Target, SsrA-binding protein from Clostridium novyi: MGKKDKKNNTLAQNRKAYHDYFIEETFEAGIALVGTEVKSIRGGKANLKDSYASIRNGEVFVCNMHVSPYEQGNIFNRDPLRERKLLLHKSQINTLLGYTAQQGYTLIPLSLYLKNGRVKVALGVAKGKKNYDKRDAIAAKAAKRDIDRQMKERMRY

Starting design, an 85-residue minibinder: SDEARLKKHMRNAGLARKYLAEFGDEDPVKVVMEYYKNAMFNLLVAIYLAKKLAKKDPKYKRIRRNLIRTYLEVERQFEEYKRRQ

Co-folded model of the target and the binder:
């Protein structure tokens, strides 16, 4: 027995995405791969760091995703060779177009996972932290002050 | 809407907490610090929104109480994590 089951069938995670963005919504997408890429991804050789998705001519592509043996990995050499088509229903693509038309939203691959023997992508609709609503910052400060006051009162008792 | 905003911030907090549970012992300190900060920020916004919504719909009072309890637990874990570094 050479392999153990993965915890969540997860093949790769973009954990840094939660550092950089607030995630508004998540979509499950298929991904067009060749056989060598499938082997590499199943072997843990995919890296989602700094990846994103773009919509061109009604189709969605993942960019800047590194998959071995694609390890020629110099960003100057082959950005188009790192683009891979995502498989989504037309209604999902239309929803994504609506999001990307709004300022501050971008499409970020959050994870790769296996479902029914096929590689799937969790595609996130993400808003950069620089673009968060100022009301959210004010709201967080107000809530924090309320909580701190309640804790001080309880400590006196 | 405020309800949609509340759901968004609760979901974001939940996901950050999931990553803390799964990767908090393995990821670099800087990354784990950001998981904590993201969880706490989203919880605080959610707590604020729940207070606002509770003025019209009392069900949000219980939701707010639960969110505060969760926030305090995450904050306690964050302080413990910082102390161990």
């Amino acid at each position: 027995m050479g392999k153990k089951d993965k915890k969540n069938n997860t093949l790769a995670q973009n954990r840094k995405a939660y550092h950089d963005y607030f995630i508004e919504e998540t979509f499950e997408a298929g991904i067009a791969l060749v056989g060598t890429e499938v082997k590499s991804i199943r072997g843990g050789k995919a890296n989602l760091k700094d990846s994103y998705a773009s919509i061109r001519n009604g189709e969605v592509f993942v960019c800047n995703m590194h998959v071995s043996p694609y390890e020629q990995g110099n960003i100057f050499n082959r950005d188009p060779l790192r683009e891979r088509k995502l498989l989504l229903h037309k209604s999902q693509i239309n929803t994504l177009l609506g999001y990307t038309a709004q300022q501050g939203y971008t499409l970020i691959p959050l994870s790769l996972y296996l479902k029914n023997g096929r590689v799937k992508v969790a595609l996130g609709v993400a808003k950069g932290k620089k673009n968060y609503d100022k009301r959210d910052a004010i709201a967080a400060k107000a809530a924090k002050r309320d909580i701190d006051r309640q804790m001080k009162e309880r400590m006196r008792y | 809407s405020d309800e949609a905003r509340l759901k968004k911030h609760m979901r974001n907090a939940g996901l950050a907490r999931k990553y803390l549970a799964e990767f908090g012992d393995e990821d670099p300190v800087k990354v784990v610090m950001e998981y904590y900060k993201n969880a706490m920020f989203n919880l605080l916004v959610a707590i604020y929104l729940a207070k606002k919504l509770a003025k019209k719909d009392p069900k949000y009072k219980r939701i707010r109480r639960n969110l505060i309890r969760t926030y305090l637990e995450v904050e306690r874990q964050f302080e413990e994590y910082k102390r161990r570094q």

The site has two parts. One runs from target Gln13 to Glu24 and presents the aromatic Tyr18 and Phe22. The other is a helical stretch from target Arg135 to Met151, where charged residues flank a patch of alanines. The binder uses three helices, with helix 2 bridging both parts. All structures and outcomes here are computed, and none has been measured in an experiment.

Step 1 makes the edits N12R and V31Y. Binder Asn12, in helix 1, hydrogen-bonds to the backbone of target Ile23, while Val31 in binder helix 2 has no steady contact. Predicted binding is unchanged, so the starting design remains the current lead. Arg12 forms a salt bridge with target Glu24 and Tyr31 rests on target Arg15, but lost packing on target Tyr18 may offset these gains.

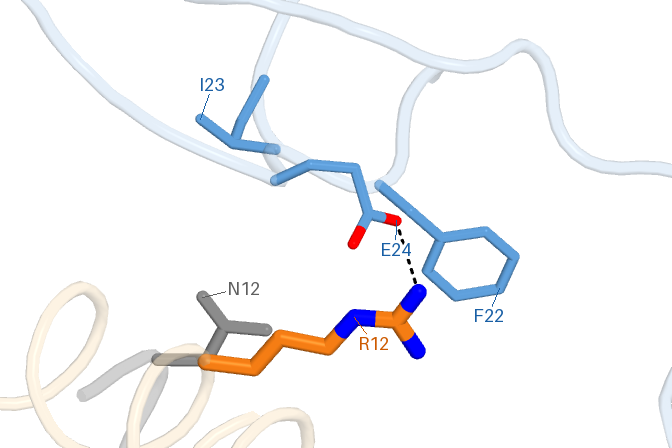
N12R beside target Phe22, Ile23 and Glu24, with the old side chain gray, the new one orange and target residues blue. These views use one predicted model apiece and draw its polar contacts as dashes; the text counts only contacts that most of the models share.

Step 2 pairs F23Y with Y48G. Binder Phe23, in helix 1, lies against target Gln13 and Arg15, and binder Tyr48, in helix 2, covers target Ala139 and Ala142. The result is a poorer predicted binder and is dropped. The pose shifts, Tyr23 meets target Lys7, and Gly48 only grazes target Ala143. Glycine removes packing surface and tends to weaken helices, a plausible but unisolated cause.

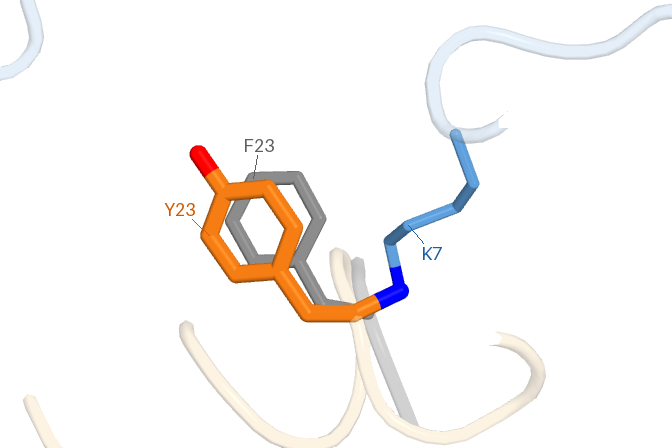
F23Y near target Lys7, with the old binder laid onto the new pose.

Step 3 tries L44Y and I47S in helix 2. Both original residues touch target Ala143, and Leu44 also reaches target Ala140 and Lys144. The pair is predicted to impair binding severely and is discarded. The binder can no longer be placed reliably. Tyrosine may crowd the alanine patch, serine may give up nonpolar contact, or both.

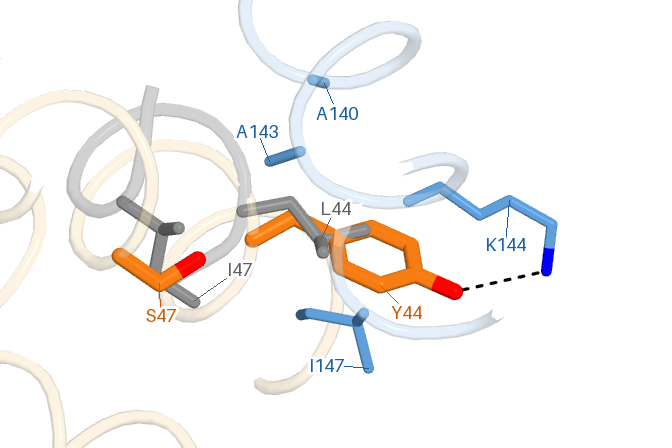
L44Y and I47S with target Ala140, Ala143, Lys144 and Ile147.

Step 4 is V29P, at a helix 2 position with no steady target contact. This gives a poorer predicted binder, and valine stays. No dependable pose emerges. Proline lacks a backbone NH and restricts local geometry, so the effect may act through the binder's own shape.

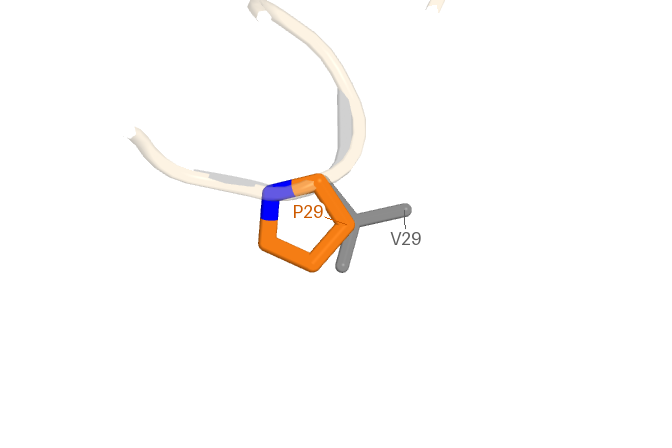
V29P with the old binder laid onto the new pose and no target residue close enough to draw.

Step 5 applies F23D to the binder ring that lies on target Gln13 and Arg15. Predicted binding holds level, and the edit is not kept. Asp23 has no lasting contact, but the binder shifts toward target Asn94, Gly98 and Tyr99, which may compensate.

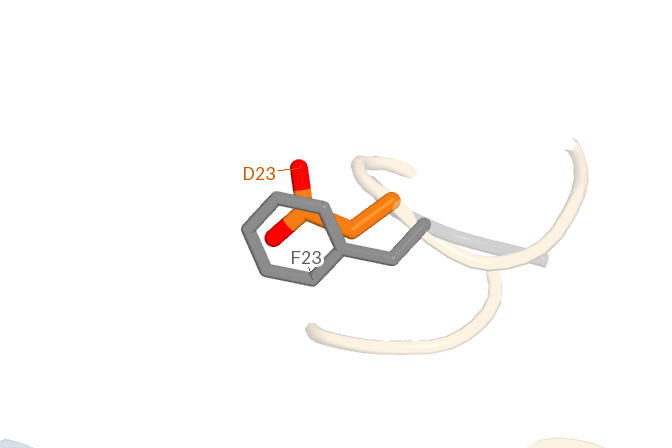
F23D with the old binder overlaid on the new pose and no target residue within drawing range.

Step 6 introduces V45Y in helix 2, where valine sits against target Asp136 and Ala140. The variant is a far poorer predicted binder and is set aside. Its placement is uncertain, and a likely explanation is that this closely packed spot has no room for a ring.

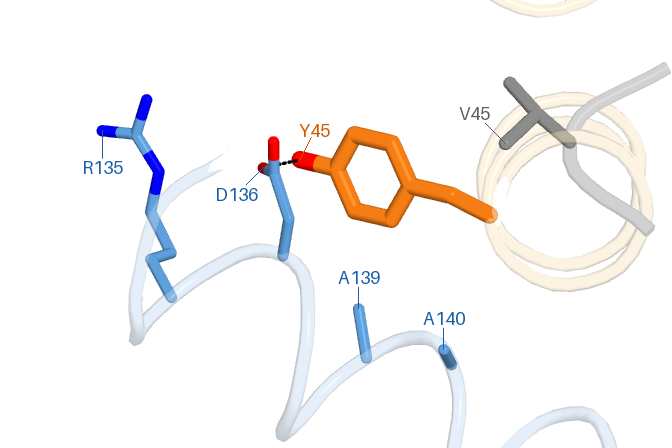
V45Y with target Arg135, Asp136, Ala139 and Ala140.

Step 7 combines E34K in helix 2 with I68Q in helix 3. The old residues touch target His19 and Ile147, respectively. Predicted binding is about the same, and the current lead stands. Both contacts survive and Gln68 adds a hydrogen bond to target Gln150, perhaps worth little where water competes.

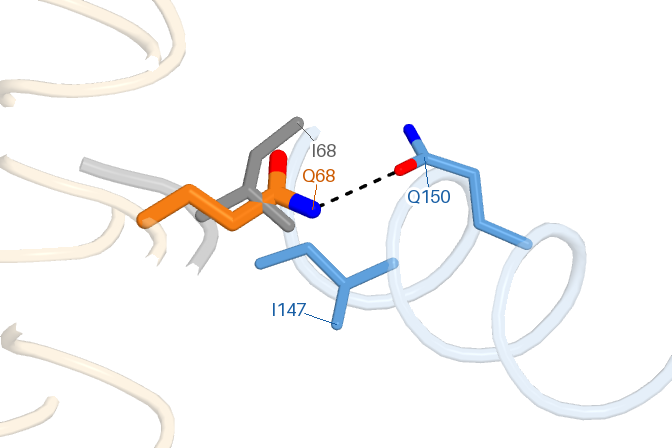
I68Q with target Ile147 and Gln150.

Step 8 reverses a helix 1 charge with R5E. Binder Arg5 forms a salt bridge with target Asp136 but also lies against the like-charged target Arg135. The edit is predicted to be neutral and is not adopted. Glu5 only brushes target Arg135, so relief of repulsion may cancel the loss of the bridge.

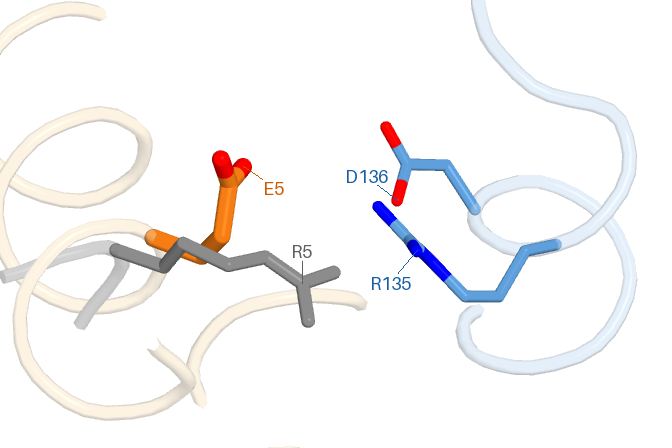
R5E with target Arg135 and Asp136.

Step 9 makes F41R and Y48F in helix 2. Binder Phe41 contacts target Phe22, Tyr132, Asp136, Ala137 and Ala140, and binder Tyr48 covers target Ala139 and Ala142. Together the edits are predicted to impair binding, and neither is kept. Phe48 preserves the alanine contacts, whereas Arg41 retains only target Phe22 and comes near target Lys129. Repulsion there is a possible cause.

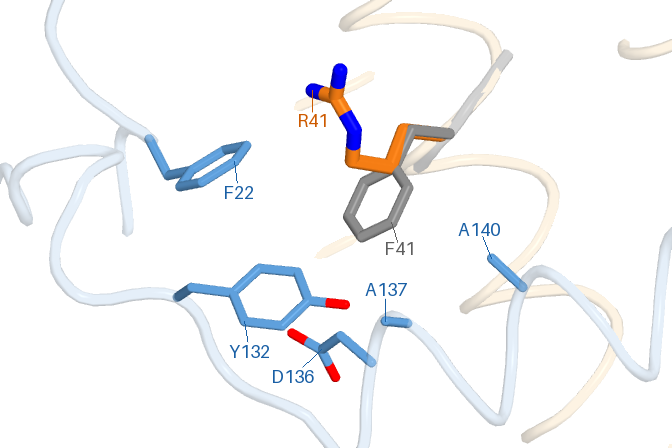
F41R with target Phe22, Tyr132, Asp136, Ala137 and Ala140.

Step 10 joins E22Q in helix 1 to N38H in helix 2. Binder Glu22 skims target Lys7, Asn8 and Gln13, and binder Asn38 rests on target Tyr18. This is a far better predicted binder and becomes the current lead. Gln22 has no steady contact, while His38 packs against target Phe22 and Tyr132 and hydrogen-bonds to the latter. The pose shifts, and binder Arg11 gains a salt bridge with target Glu25. A ring meeting two target aromatics may explain the gain, though this step does not separate the edits.

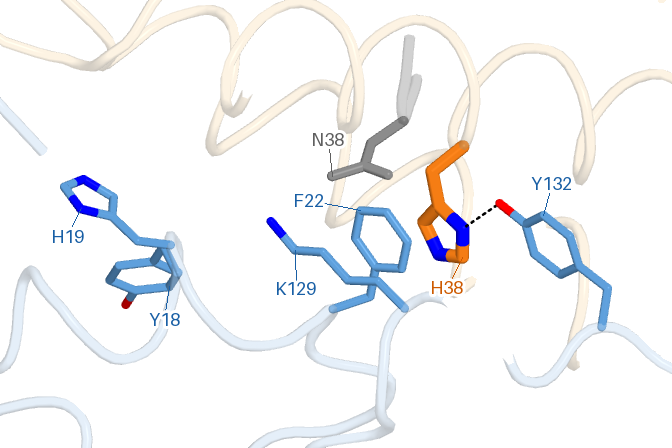
N38H with target Tyr18, His19, Phe22, Lys129 and Tyr132.

Step 11 tests D27V in the loop after helix 1, where aspartate forms a salt bridge with target Arg15 and a hydrogen bond with target His19. The edit is predicted to impair binding, so Asp27 stays. Val27 scarcely reaches that histidine and can make neither polar interaction, which probably accounts for the loss.

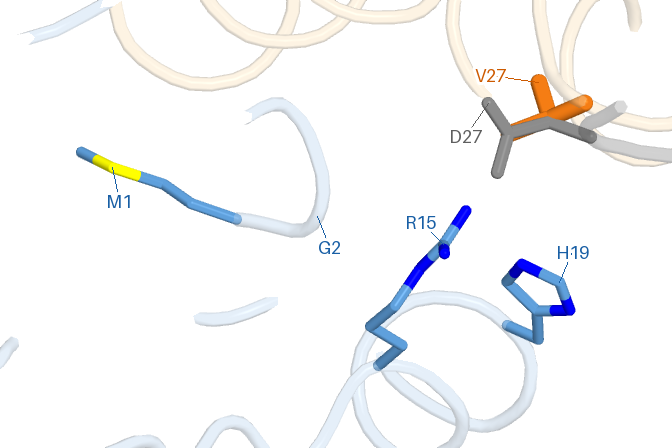
D27V with target Met1, Gly2, Arg15 and His19.

Step 12 tries R5Y and H38N. Binder Arg5 still pairs with target Asp136, and binder His38 engages target Phe22 and Tyr132. A poorer predicted binder results, leaving the current lead in place. Tyr5 hydrogen-bonds to target Arg135 and Asp136, while Asn38 keeps only target Phe22. Losing the ring at 38, the salt bridge at 5, or both could be responsible.

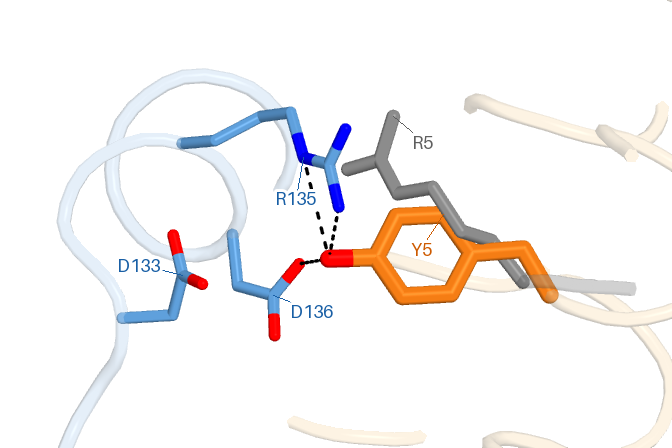
R5Y with target Asp133, Arg135 and Asp136.

Step 13 is Y35W in helix 2. Binder Tyr35 lies against target Tyr18 and Phe22 and hydrogen-bonds to the backbone of target Tyr18 and Tyr21. The edit is predicted to improve binding and is carried forward. Trp35 keeps these contacts except the bond to target Tyr21, and also reaches target Ile23. The larger indole probably covers more nonpolar surface while still donating a hydrogen bond.

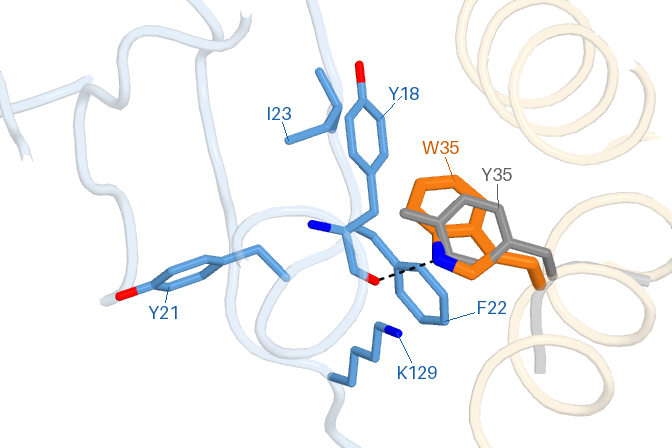
Y35W with target Tyr18, Tyr21, Phe22, Ile23 and Lys129.

Step 14 makes H38Y, replacing the histidine that touches target Phe22 and Tyr132. Predicted binding is comparable, and His38 is retained. Tyr38 contacts only target Phe22, suggesting that a ring here matters more than the hydrogen bond to target Tyr132.

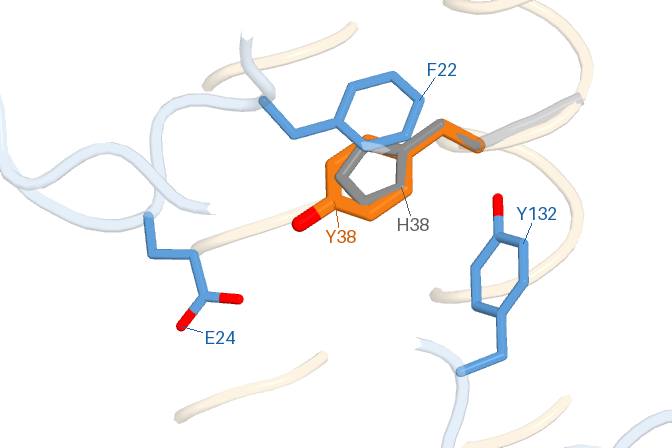
H38Y with target Phe22, Glu24 and Tyr132.

Step 15 introduces N12Y, where asparagine now only grazes target Ile23 and Glu24. There is no clear change in predicted binding, and the edit is left out. Tyr12 packs against target Glu24 and hydrogen-bonds to it, but packing lost elsewhere on target Ile23 and Glu25 may balance this.

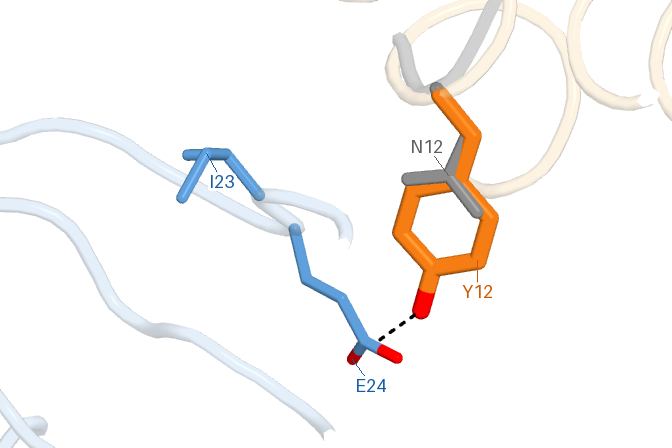
N12Y with target Ile23 and Glu24.

Step 16 applies Q22E to a binder glutamine with no steady contact. The variant is an equivalent predicted binder, so Gln22 stays. Glu22 forms a salt bridge with target Lys6 and a hydrogen bond with target Gln13, to no evident benefit. This neutral reversal points to N38H as the main contributor in step 10.

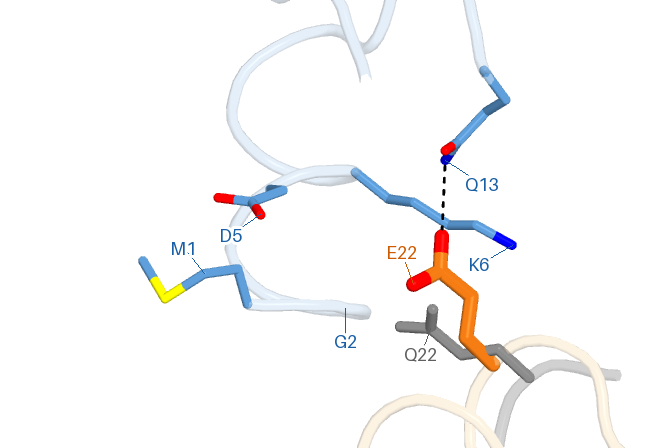
Q22E with target Met1, Gly2, Asp5, Lys6 and Gln13.

Step 17 pairs N12I with F41K. Binder Asn12 lightly touches target Ile23 and Glu24, and binder Phe41 sits on target Tyr132, Asp136, Ala137 and Ala140. The pair is predicted to improve binding and enters the current lead. Ile12 packs against target Glu24, Lys41 barely reaches target Ala140, and binder His38 loses target Tyr132. These contacts do not explain the gain, and neither edit can be credited alone.

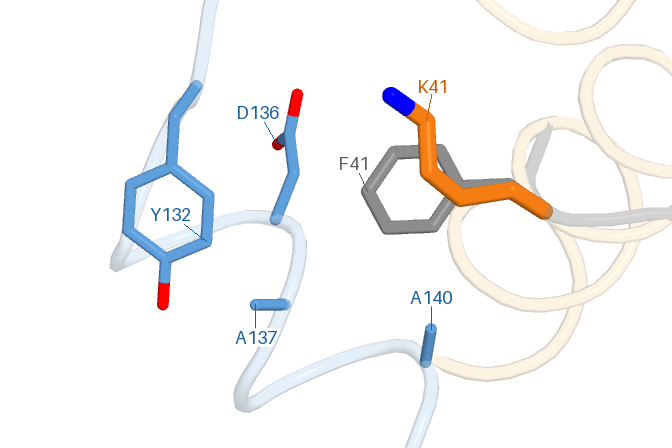
F41K with target Tyr132, Asp136, Ala137 and Ala140.

The best design overall carries N12I, E22Q, Y35W, N38H and F41K. It is a far better predicted binder than the start, with a confidently modelled interface.

Final sequence: SDEARLKKHMRIAGLARKYLAQFGDEDPVKVVMEWYKHAMKNLLVAIYLAKKLAKKDPKYKRIRRNLIRTYLEVERQFEEYKRRQ

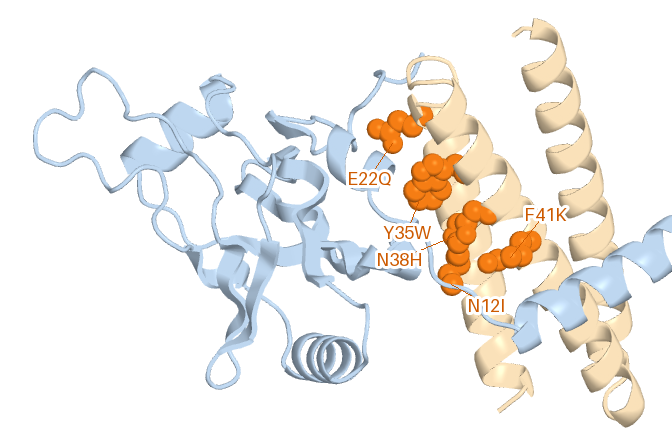
The whole final complex, with the target pale blue, the binder pale orange and side chains that differ from the start as orange spheres.

Against the aromatic region around target Tyr18 and Phe22, the predictions favor rings: tryptophan at binder position 35, and histidine or tyrosine at 38. Complementary charges surround them, with the best evidence for binder Asp27 opposite target Arg15. The final model also pairs binder Arg11 with target Glu25 and binder Lys51 with target Asp146, though neither position is tested.

Along the target's alanine patch, the predictions favor keeping binder Leu44, Val45 and Ile47 aliphatic and position 48 aromatic, with only 45 tested alone. Position 41 need not be aromatic, at least when lysine there accompanies Ile12. The predictions disfavor tyrosine at 45, proline at 29 and valine at 27, as well as the pairs L44Y with I47S, F23Y with Y48G, F41R with Y48F, and R5Y with H38N. Extra polar contacts from binder positions 12, 22 and 68 bring no clear predicted gain.